A single arginine stood out among the acidic and nonpolar side chains of the binding site on this target, a DUF2171 domain-containing protein from an Actinomycetes bacterium. The binder was an antibody Fv.

Target sequence: MLIEHGWVAVGRDGAELGKVAEVVGDSGSDIFNGLSISHGLLRSKRYVPAELVGTITEGRIELDLDADSFAALDDYDESPQA

Starting design: VH: EVQLVESGGGLVQPKGSLKLSCAASGFTFSGHKMNWVRQAPGKGLEWVARIESKSSGYATYYADSVKDRFTISRDDSQSMLYLQMNNLKTEDTAMYYCVRPSRGRSGDGNIQHRYYWGQGTLVTVSA VL: DIQMTQSTSSLSASLGDRVTISCRASQDVIKLLNWYQQKPDGTVKVLIYYAKNLESGVPSRFSGSGSGTDYSLTISNLEQEDIATYFCQQKGRFPLTFGGGTKLEIK

Co-folded model of the target and the binder:
């Protein structure tokens, strides 16, 4: 399954949490680490670990968490670390 | 480079007030949620408060131990995080840290926790 | 609020030992649980994120496990540099509570 930029991410109760900004993996590897999920026009994105990614269908990803837990997730920092 | 520098700590009497500041640089401050974490002398870590970014409506969250006494706030134009502490108790004595935990790519492309933690500012509440 | 309990506050072990530090949540935290190491000089780093994932640069002798309410950190082949206090923190619900810590000493 190829997850693409712009796919809709929904929580356990079907609430839209945001959209896929990046499929996060380690460099030079096929290892899926997680997703970066944007909400609206946010400058920073939230990191969703692979463990919380549930059902994947074309254009749609179900996350195994609710909106409150999504709010608590760490930011995903797009800036390269020197 | 990312820097977080706390200030405003000091000695204060019980029931007093104090305002802590954290000056942020090296990143787009307005896009990040920010936290305060404290550690009382000889004790463990305690999460104190969080404030969300502007795009999340600046939502705030507090530990029960400080709720209704502490107020977290931010000034995105000056890249400053604040903690207003009112009705202070001796139990609030601690080193207070400004924290921005995030995940992102390193320069070699690997994903890592980009944990940014200030040096701390000491608050002592003593009669 | 979710209470995080580390039932062992202090632990002594010998170099080369395997030690396990426990952390229990008062309710399910859906594996949104980190482990932190605080060295005697006060510096803190993340060892394990989201229950079992080893943070980059952390030695492989550290591992995490658990789900639901019961989580643990295991240190194999204990080394002198592992003298520290270890904290769990749940990140599934506000407030983002820490466990009370487990101080590890080497005899």
């Amino acid at each position: 399954m190829l997850i693409e930029h712009g796919w809709v991410a929904v929580g356990r109760d079907g609430a839209e949490l945001g959209k896929v900004a990046e499929v996060v993996g380690d460099s030079g590897s096929d290892i899926f680490n997680g997703l970066s999920i944007s909400h609206g026009l946010l400058r920073s994105k939230r990191y969703v670990p692979a463990e919380l990614v549930g059902t994947i269908t074309e254009g749609r990803i179900e996350l195994d968490l609710d909106a409150d837990s999504f709010a608590a997730l760490d930011d995903y920092d797009e800036s390269p670390q020197a | 480079e990312v820097q977080l520098v706390e200030s405003g700590g000091g000695l204060v009497q019980p029931k007093g007030s104090l305002k802590l500041s954290c000056a942020a640089s090296g990143f787009t401050f307005s896009g990040h949620k920010m936290n305060w974490v404290r550690q009382a002398p000889g004790k463990g870590l305690e999460w104190v408060a969080r404030i969300e970014s502007k795009s999340s409506g600046y939502a705030t969250y507090y530990a029960d131990s400080v709720k209704d006494r502490f107020t977290i706030s931010r000034d995105d134009s000056q890249s400053m995080l604040y903690l207003q502490m009112n009705n202070l108790k001796t139990e609030d004595t601690a080193m207070y840290y400004c924290v921005r935990p995030s995940r992102g790519r390193s320069g070699d492309g690997n994903i890592q926790h980009r944990y940014y933690w200030g040096q701390g500012t000491l608050v002592t509440v003593s009669a | 609020d979710i209470q995080m309990t580390q039932s062992t506050s202090s632990l002594s072990a010998s170099l080369g030992d395997r030690v396990t530090i426990s952390c229990r949540a008062s309710q399910d935290v859906i594996k949104l649980l980190n482990w932190y190491q605080q060295k005697p000089d006060g510096t803190v780093k993340v060892l394990i994120y989201y229950a079992k994932n080893l943070e980059s640069g952390v030695p492989s002798r550290f591992s995490g496990s658990g789900s639901g309410t019961d989580y643990s950190l295991t240190i194999s082949n204990l080394e002198q540099e592992d003298i520290a206090t270890y904290f769990c923190q749940q990140k599934g619900r506000f407030p983002l509570t820490f466990g009370g810590g487990t101080k590890l000493e080497i005899k």

All structures were predicted, and every outcome came from comparing computed interfaces rather than from measurement. Binder residues are marked VH or VL and numbered sequentially along each chain, not by an antibody scheme. Unmarked residues belong to the target. Each mutant was made from the incumbent, the best design at that point.

## Mutant 1: VH Ser55Glu/Ser56Ala/Arg105Ser

VH Ser55 rested against Leu42, and VH Ser56 grazed Leu42 and Arg46. VH Arg105 formed a salt bridge with Glu22 and a hydrogen bond to the Gly25 backbone. The prediction for these mutations was flat binding, so the starting design stayed.

VH Glu55 now lay against Ser44, VH Ala56 remained marginal, and VH Ser105 only brushed Tyr47 and Tyr76. The Glu22 bridge appeared dispensable, although new packing by VH Arg103 may have compensated.

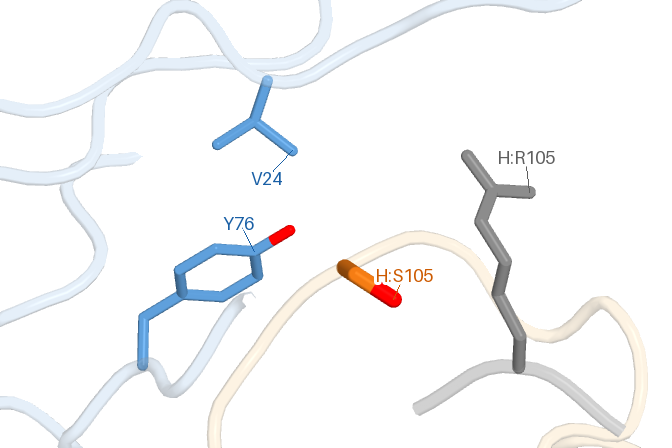
VH Arg105Ser near Val24 and Tyr76, with the old binder laid onto the new pose, the old side chain gray, the new one orange and target residues blue. Dashes in these pictures mark polar contacts in a single prediction; the text goes by what most predictions agree on, which may be fewer bonds.

## Mutant 2: VH Tyr116Asp/VL Asn53Gly

VH Tyr116 had no steady partner, and VL Asn53 just reached Glu51. The model expected binding to hold, and neither mutation was kept.

Neither replacement engaged the target, suggesting that both positions were peripheral in this pose.

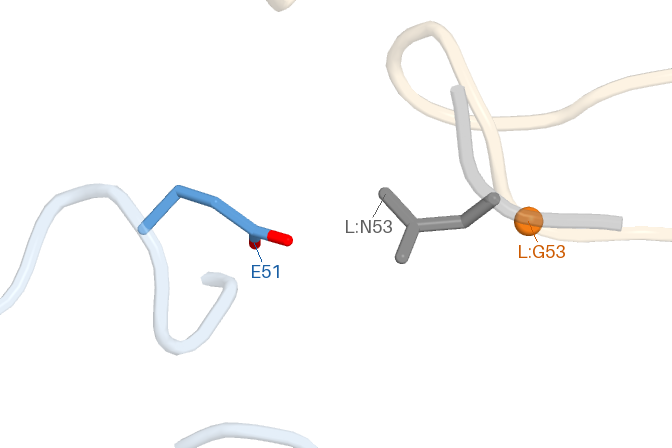
VL Asn53Gly beside Glu51.

## Mutant 3: VH Arg100Tyr/VL Leu32Trp

VH Arg100 made no lasting contact, whereas VL Leu32 nestled against Leu52 and Leu73. Following these mutations, the target was predicted to be bound far worse than by the incumbent.

No reliable pose emerged, so contacts could not explain the loss. Tryptophan may have been too bulky for the leucine patch, but it was not tested alone.

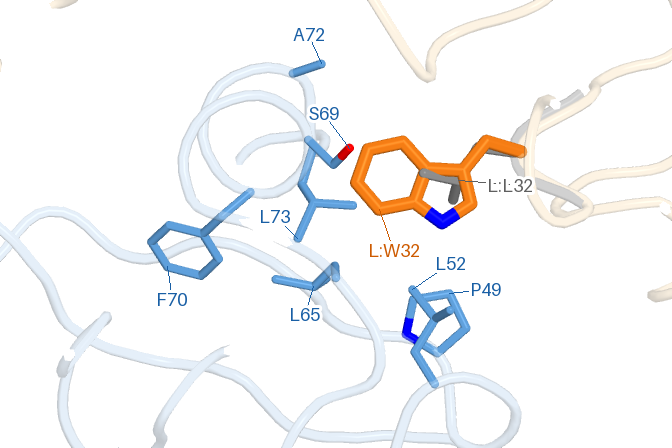
VL Leu32Trp with target residues including Leu52, Leu65 and Leu73.

## Mutant 4: VH Pro101Ser/His113Asn/VL Leu32Asp

VH Pro101 skimmed Asp74 and Asp75, VH His113 had no steady contact, and VL Leu32 sat on its leucine patch. The computed verdict was destabilizing for binding.

VH Ser101 still grazed Asp74, and VH Asn113 stayed unengaged. VL Asp32 kept only a faint contact with Leu73, while VL Tyr50 exchanged Tyr47 for Leu52. A carboxylate gives up water reluctantly, so placing one against leucines plausibly contributed.

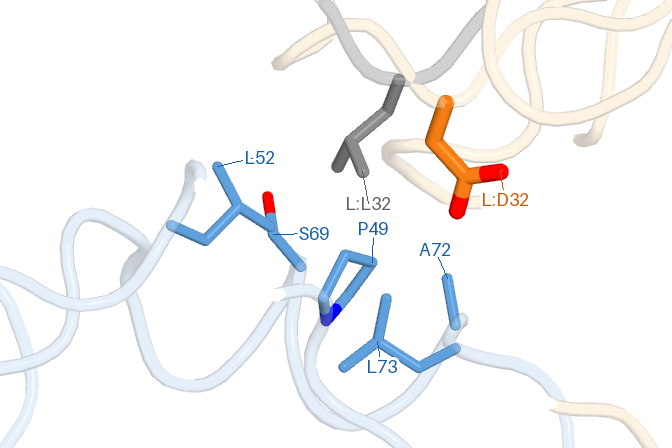
VL Leu32Asp with Pro49, Leu52, Ser69, Ala72 and Leu73.

## Mutant 5: VH His32Arg/Arg114Met

VH His32 leaned on Asp77. VH Arg114 made a salt bridge to that aspartate and hydrogen bonds to Gln81 and the Ser79 backbone. Predicted binding was on par with that of the incumbent, which remained in place.

VH Met114 let go of the target, while VH Arg32 kept Asp77 and added a salt bridge to Asp75. Gain and loss may have cancelled.

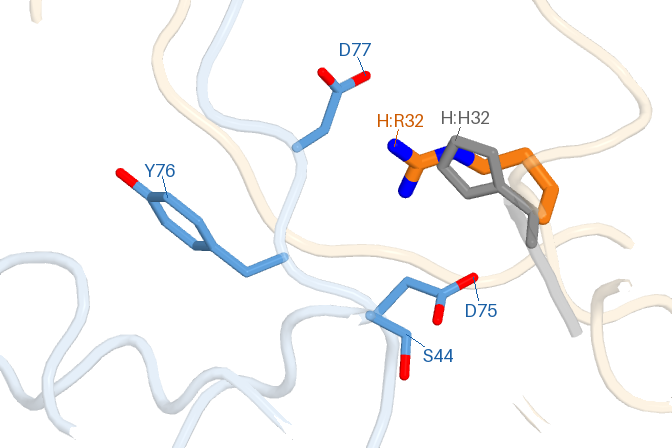
VH His32Arg with Ser44, Asp75, Tyr76 and Asp77.

## Mutant 6: VH Gly109Met/Ile111Arg/Arg114Tyr

In CDR-H3, VH Gly109 brushed Gly25 through Ser27, VH Ile111 contacted Val24 and Asp26, and VH Arg114 held Asp77, Ser79 and Gln81. Against the incumbent, modelled binding was weaker.

None of the replacements found a steady partner, and the pose shifted. The loop probably lost too much anchoring at once, though no single mutation could be blamed.

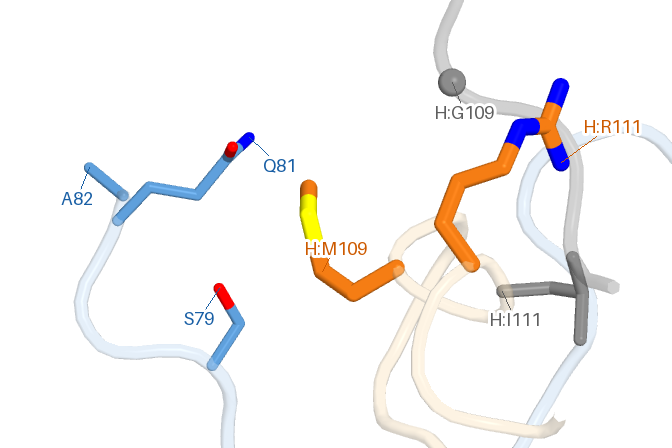
VH Ile111Arg/Gly109Met with Ser79, Gln81 and Ala82, the old binder overlaid on the new pose.

## Mutant 7: VH Thr28Ala/Ser102Leu/VL Tyr50Glu

VH Thr28 had no stable contact, VH Ser102 touched Asp75, and VL Tyr50 lay across Tyr47 and Pro49. The model called binding flat, and the incumbent stood.

VH Ala28 remained unengaged, and VH Leu102 reached both Asp75 and Asp77. VL Glu50 kept Pro49 but lost Tyr47 and sat near the like-charged Glu51. Extra packing may have offset that repulsion.

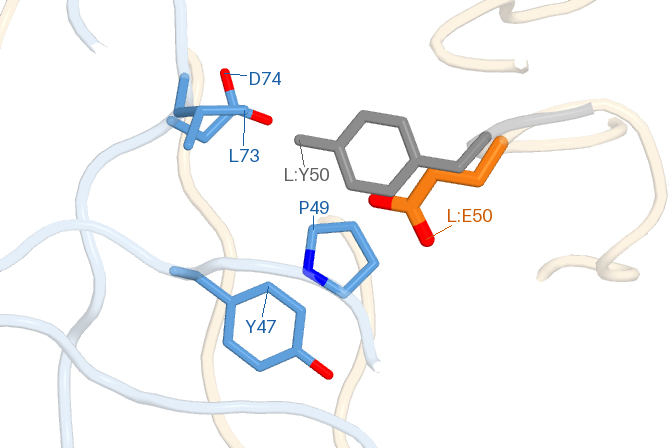
VL Tyr50Glu with Tyr47, Pro49, Leu73 and Asp74.

## Mutant 8: VH Pro101Lys/VL Lys91Asn/Arg93Asn

VH Pro101 lay lightly against Asp74 and Asp75, while VL Lys91 and VL Arg93 formed salt bridges with Asp74 and Asp66, respectively. The model expected binding to fall.

Both asparagines made only glancing contacts. VH Lys101 supplied a new bridge to Asp74, but apparently could not make up for the positive charges removed from VL.

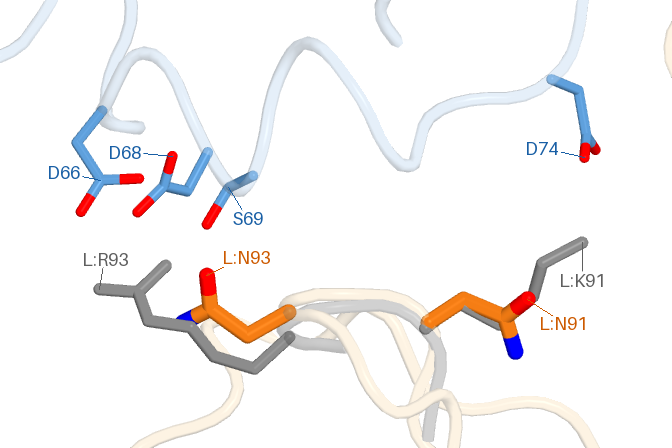
VL Arg93Asn/Lys91Asn with Asp66, Asp68, Ser69 and Asp74.

## Mutant 9: VH Lys33Ser/Arg105Ser

VH Lys33 contacted Asp75 and the Leu73 backbone but sat close to the positive Arg46. VH Arg105 held Glu22 and Gly25. Following these mutations, the target was predicted to be bound better, and this mutant became the incumbent.

The pose shifted. VH Ser33 hydrogen-bonded to Asp75 through both backbone and hydroxyl, VH Ser53 also bonded to Asp75, and VH Ser105 settled against Asn33. Relief of the repulsion with Arg46 was a likely contributor. VH Arg105Ser had brought no evident gain in mutant 1, but its companions differed there, so the credit stayed with the pair.

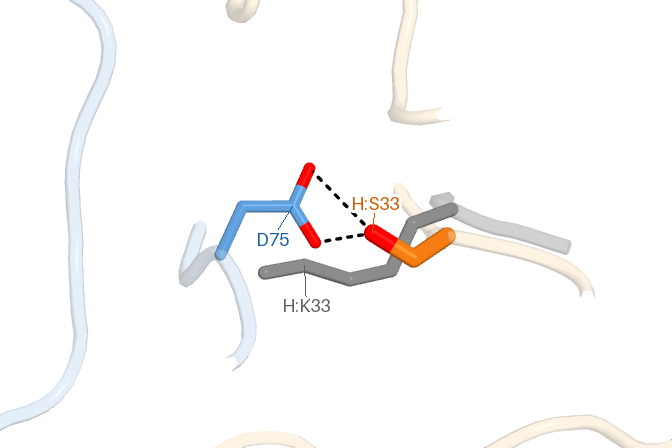
VH Lys33Ser beside Asp75, the old binder overlaid on the new pose.

## Mutant 10: VH Glu52Asp/Ser55Gly/Arg103Val

VH Glu52 formed a salt bridge with Arg46, and VH Ser55 grazed Leu42 through Ser44, plus Asp77. VH Arg103 now lay along Tyr76 and Asp77, bonding to the latter's backbone. Predicted binding was better than the incumbent's, and all three mutations were carried forward.

The pose moved again. VH Asp52 kept the bridge, and VH Gly55 skimmed the His39 to Ser44 segment, where VH Lys54 and VH Ser56 gained contacts. VH Val103 pressed against Tyr47 and paired its backbone with those of Asp75 and Asp77, as the arginine had in the starting pose. Valine's preference for an extended backbone may have supported this pairing, and smaller CDR-H2 side chains may have allowed a closer approach. Their shares were not separable.

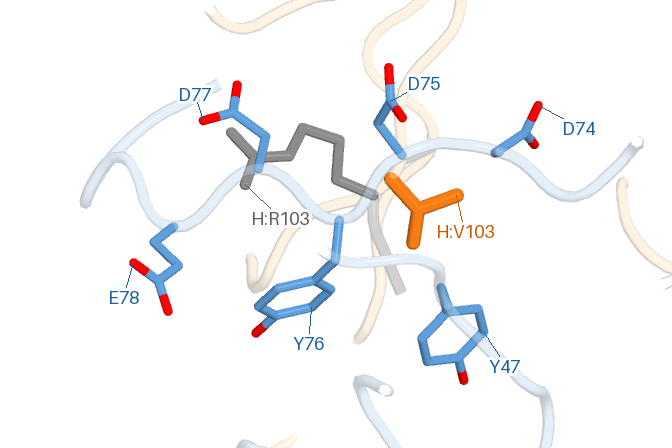
VH Arg103Val with Tyr47 and Asp74 through Glu78.

## Mutant 11: VH Asp108Tyr/VL Lys52Ser

VH Asp108 just reached Asp26, and VL Lys52 by now only brushed Glu51. Against the incumbent, modelled binding was equivalent, so nothing was adopted.

VH Tyr108 grazed Asp26 and Ile31, and VL Ser52 lost contact. Charges this loosely engaged probably counted for little.

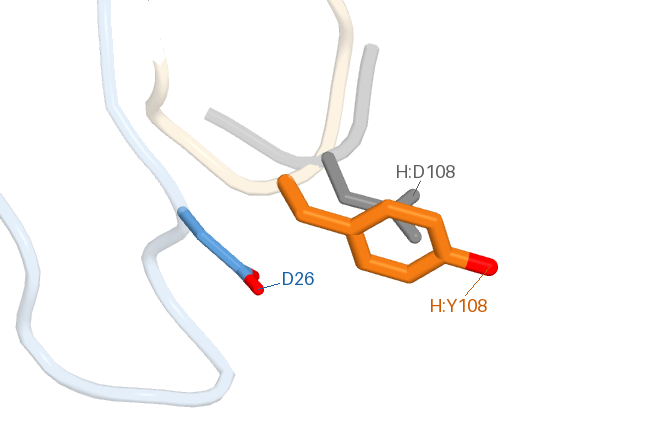
VH Asp108Tyr beside Asp26.

## Mutant 12: VH Asp108Tyr/VL Lys31Arg

VH Asp108 again started at the edge of Asp26, while VL Lys31 had no steady partner. The computed call was no change in binding, and the incumbent stayed.

VH Tyr108 repeated its light contacts, and VL Arg31 scarcely reached Glu51. Both positions seemed to belong to a tolerant rim.

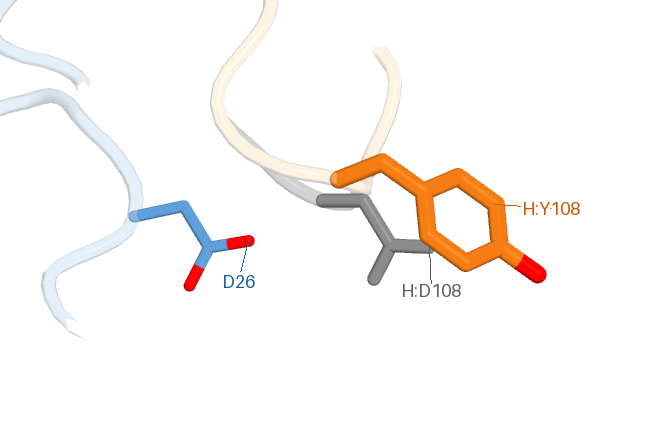
VH Asp108Tyr shown with Asp26.

## Mutant 13: VH Gly104Ser/VL Phe94Glu

VH Gly104 skimmed Tyr76 and Asp77, and VL Phe94 covered Ala71 and Ala72. The model expected binding to drop.

VH Ser104 pressed on Asp77, VL Glu94 hardly met Ala72, and VH Arg114 lost its bond to the Asp77 backbone. Glutamate was probably a poor cover for alanine methyl groups, and replacing the glycine may also have disturbed CDR-H3.

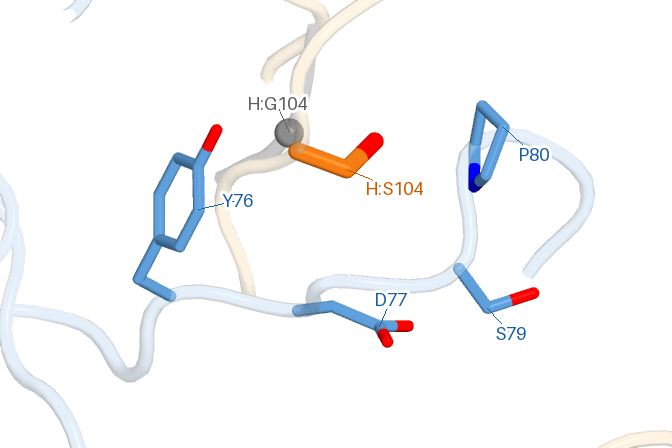
VH Gly104Ser with Tyr76, Asp77, Ser79 and Pro80.

## Mutant 14: VH Arg100Tyr/Pro101Ala

VH Arg100 had by now acquired a salt bridge with Asp77, and VH Pro101 grazed Asp74. The target was predicted to be bound about as well as by the incumbent, which was retained.

VH Tyr100 lost the bridge, and VH Ala101 made only light contacts. That bridge thus seemed expendable. This tolerance also cast suspicion on VL Leu32Trp in mutant 3, although the background had since changed.

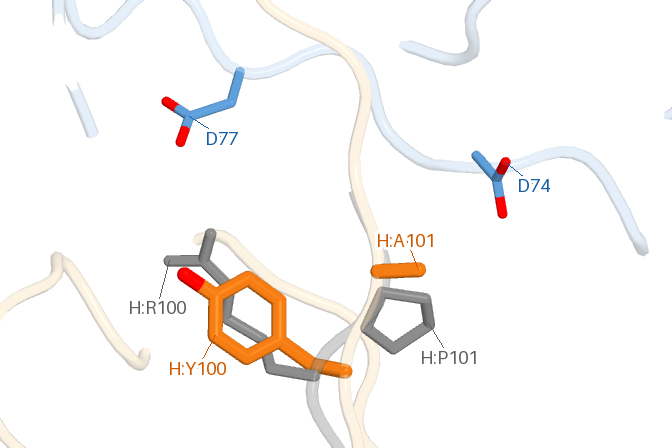
VH Pro101Ala/Arg100Tyr with Asp74 and Asp77.

## Mutant 15: VH Gly31Ser/Gly104Tyr/VL Leu32Phe

VH Gly31 brushed Asp75, VH Gly104 bordered Tyr76 and Asp77, and VL Leu32 rested on Leu52 and Leu73. Predicted binding was worse than the incumbent's.

VH Ser31 changed little. VH Tyr104 lay against Asp77 and Pro80, and VL Phe32 added Leu65, but VH Arg114 lost its bonds to Asp77 and Ser79. The extra bulk may have displaced useful polar contacts. Both mutants that replaced VH Gly104 loosened that arginine's hold, though neither isolated the cause.

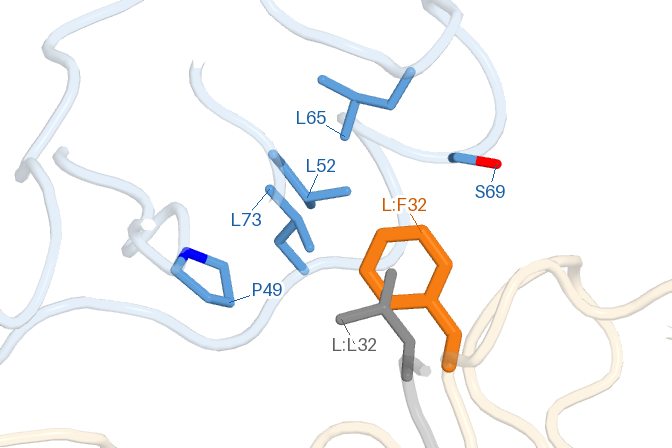
VL Leu32Phe with Pro49, Leu52, Leu65, Ser69 and Leu73.

## The final design and the target's preferences

Mutant 10 was the overall best, carrying VH Lys33Ser/Glu52Asp/Ser55Gly/Arg103Val/Arg105Ser. Its predicted binding was far better than the starting design's, with moderate confidence in the modelled interface.

Final design: VH: EVQLVESGGGLVQPKGSLKLSCAASGFTFSGHSMNWVRQAPGKGLEWVARIDSKGSGYATYYADSVKDRFTISRDDSQSMLYLQMNNLKTEDTAMYYCVRPSVGSSGDGNIQHRYYWGQGTLVTVSA VL: DIQMTQSTSSLSASLGDRVTISCRASQDVIKLLNWYQQKPDGTVKVLIYYAKNLESGVPSRFSGSGSGTDYSLTISNLEQEDIATYFCQQKGRFPLTFGGGTKLEIK

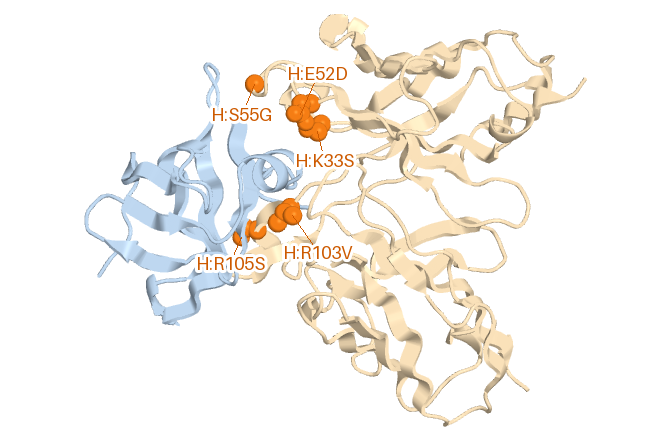
The final complex, with the target pale blue, the binder pale orange and side chains that differ from the start as orange spheres.

Near Arg46, the predictions favored an acid at VH 52 and a small hydrogen-bond donor rather than lysine at VH 33, facing Asp75. They also favored a design with glycine at VH 55 and valine at VH 103, whose backbone paired with Asp75 and Asp77. Positive charge suited VL 91 and VL 93, opposite Asp74, Asp66 and Asp68. VH Arg114 held the target's tail, although one mutant lost it without net cost.

Nonpolar surfaces were covered by VL Leu32 on Leu52 and Leu73, VL Phe94 on Ala71 and Ala72, and VH Ile111 and VL Tyr50 on Tyr47. The predictions argued against aromatic or acidic residues at VL 32, an acid at VL 94, a side chain at VH 104, neutralizing both CDR-L3 charges, and stripping several CDR-H3 contacts together. Because every mutant combined mutations, each of these preferences remained an inference.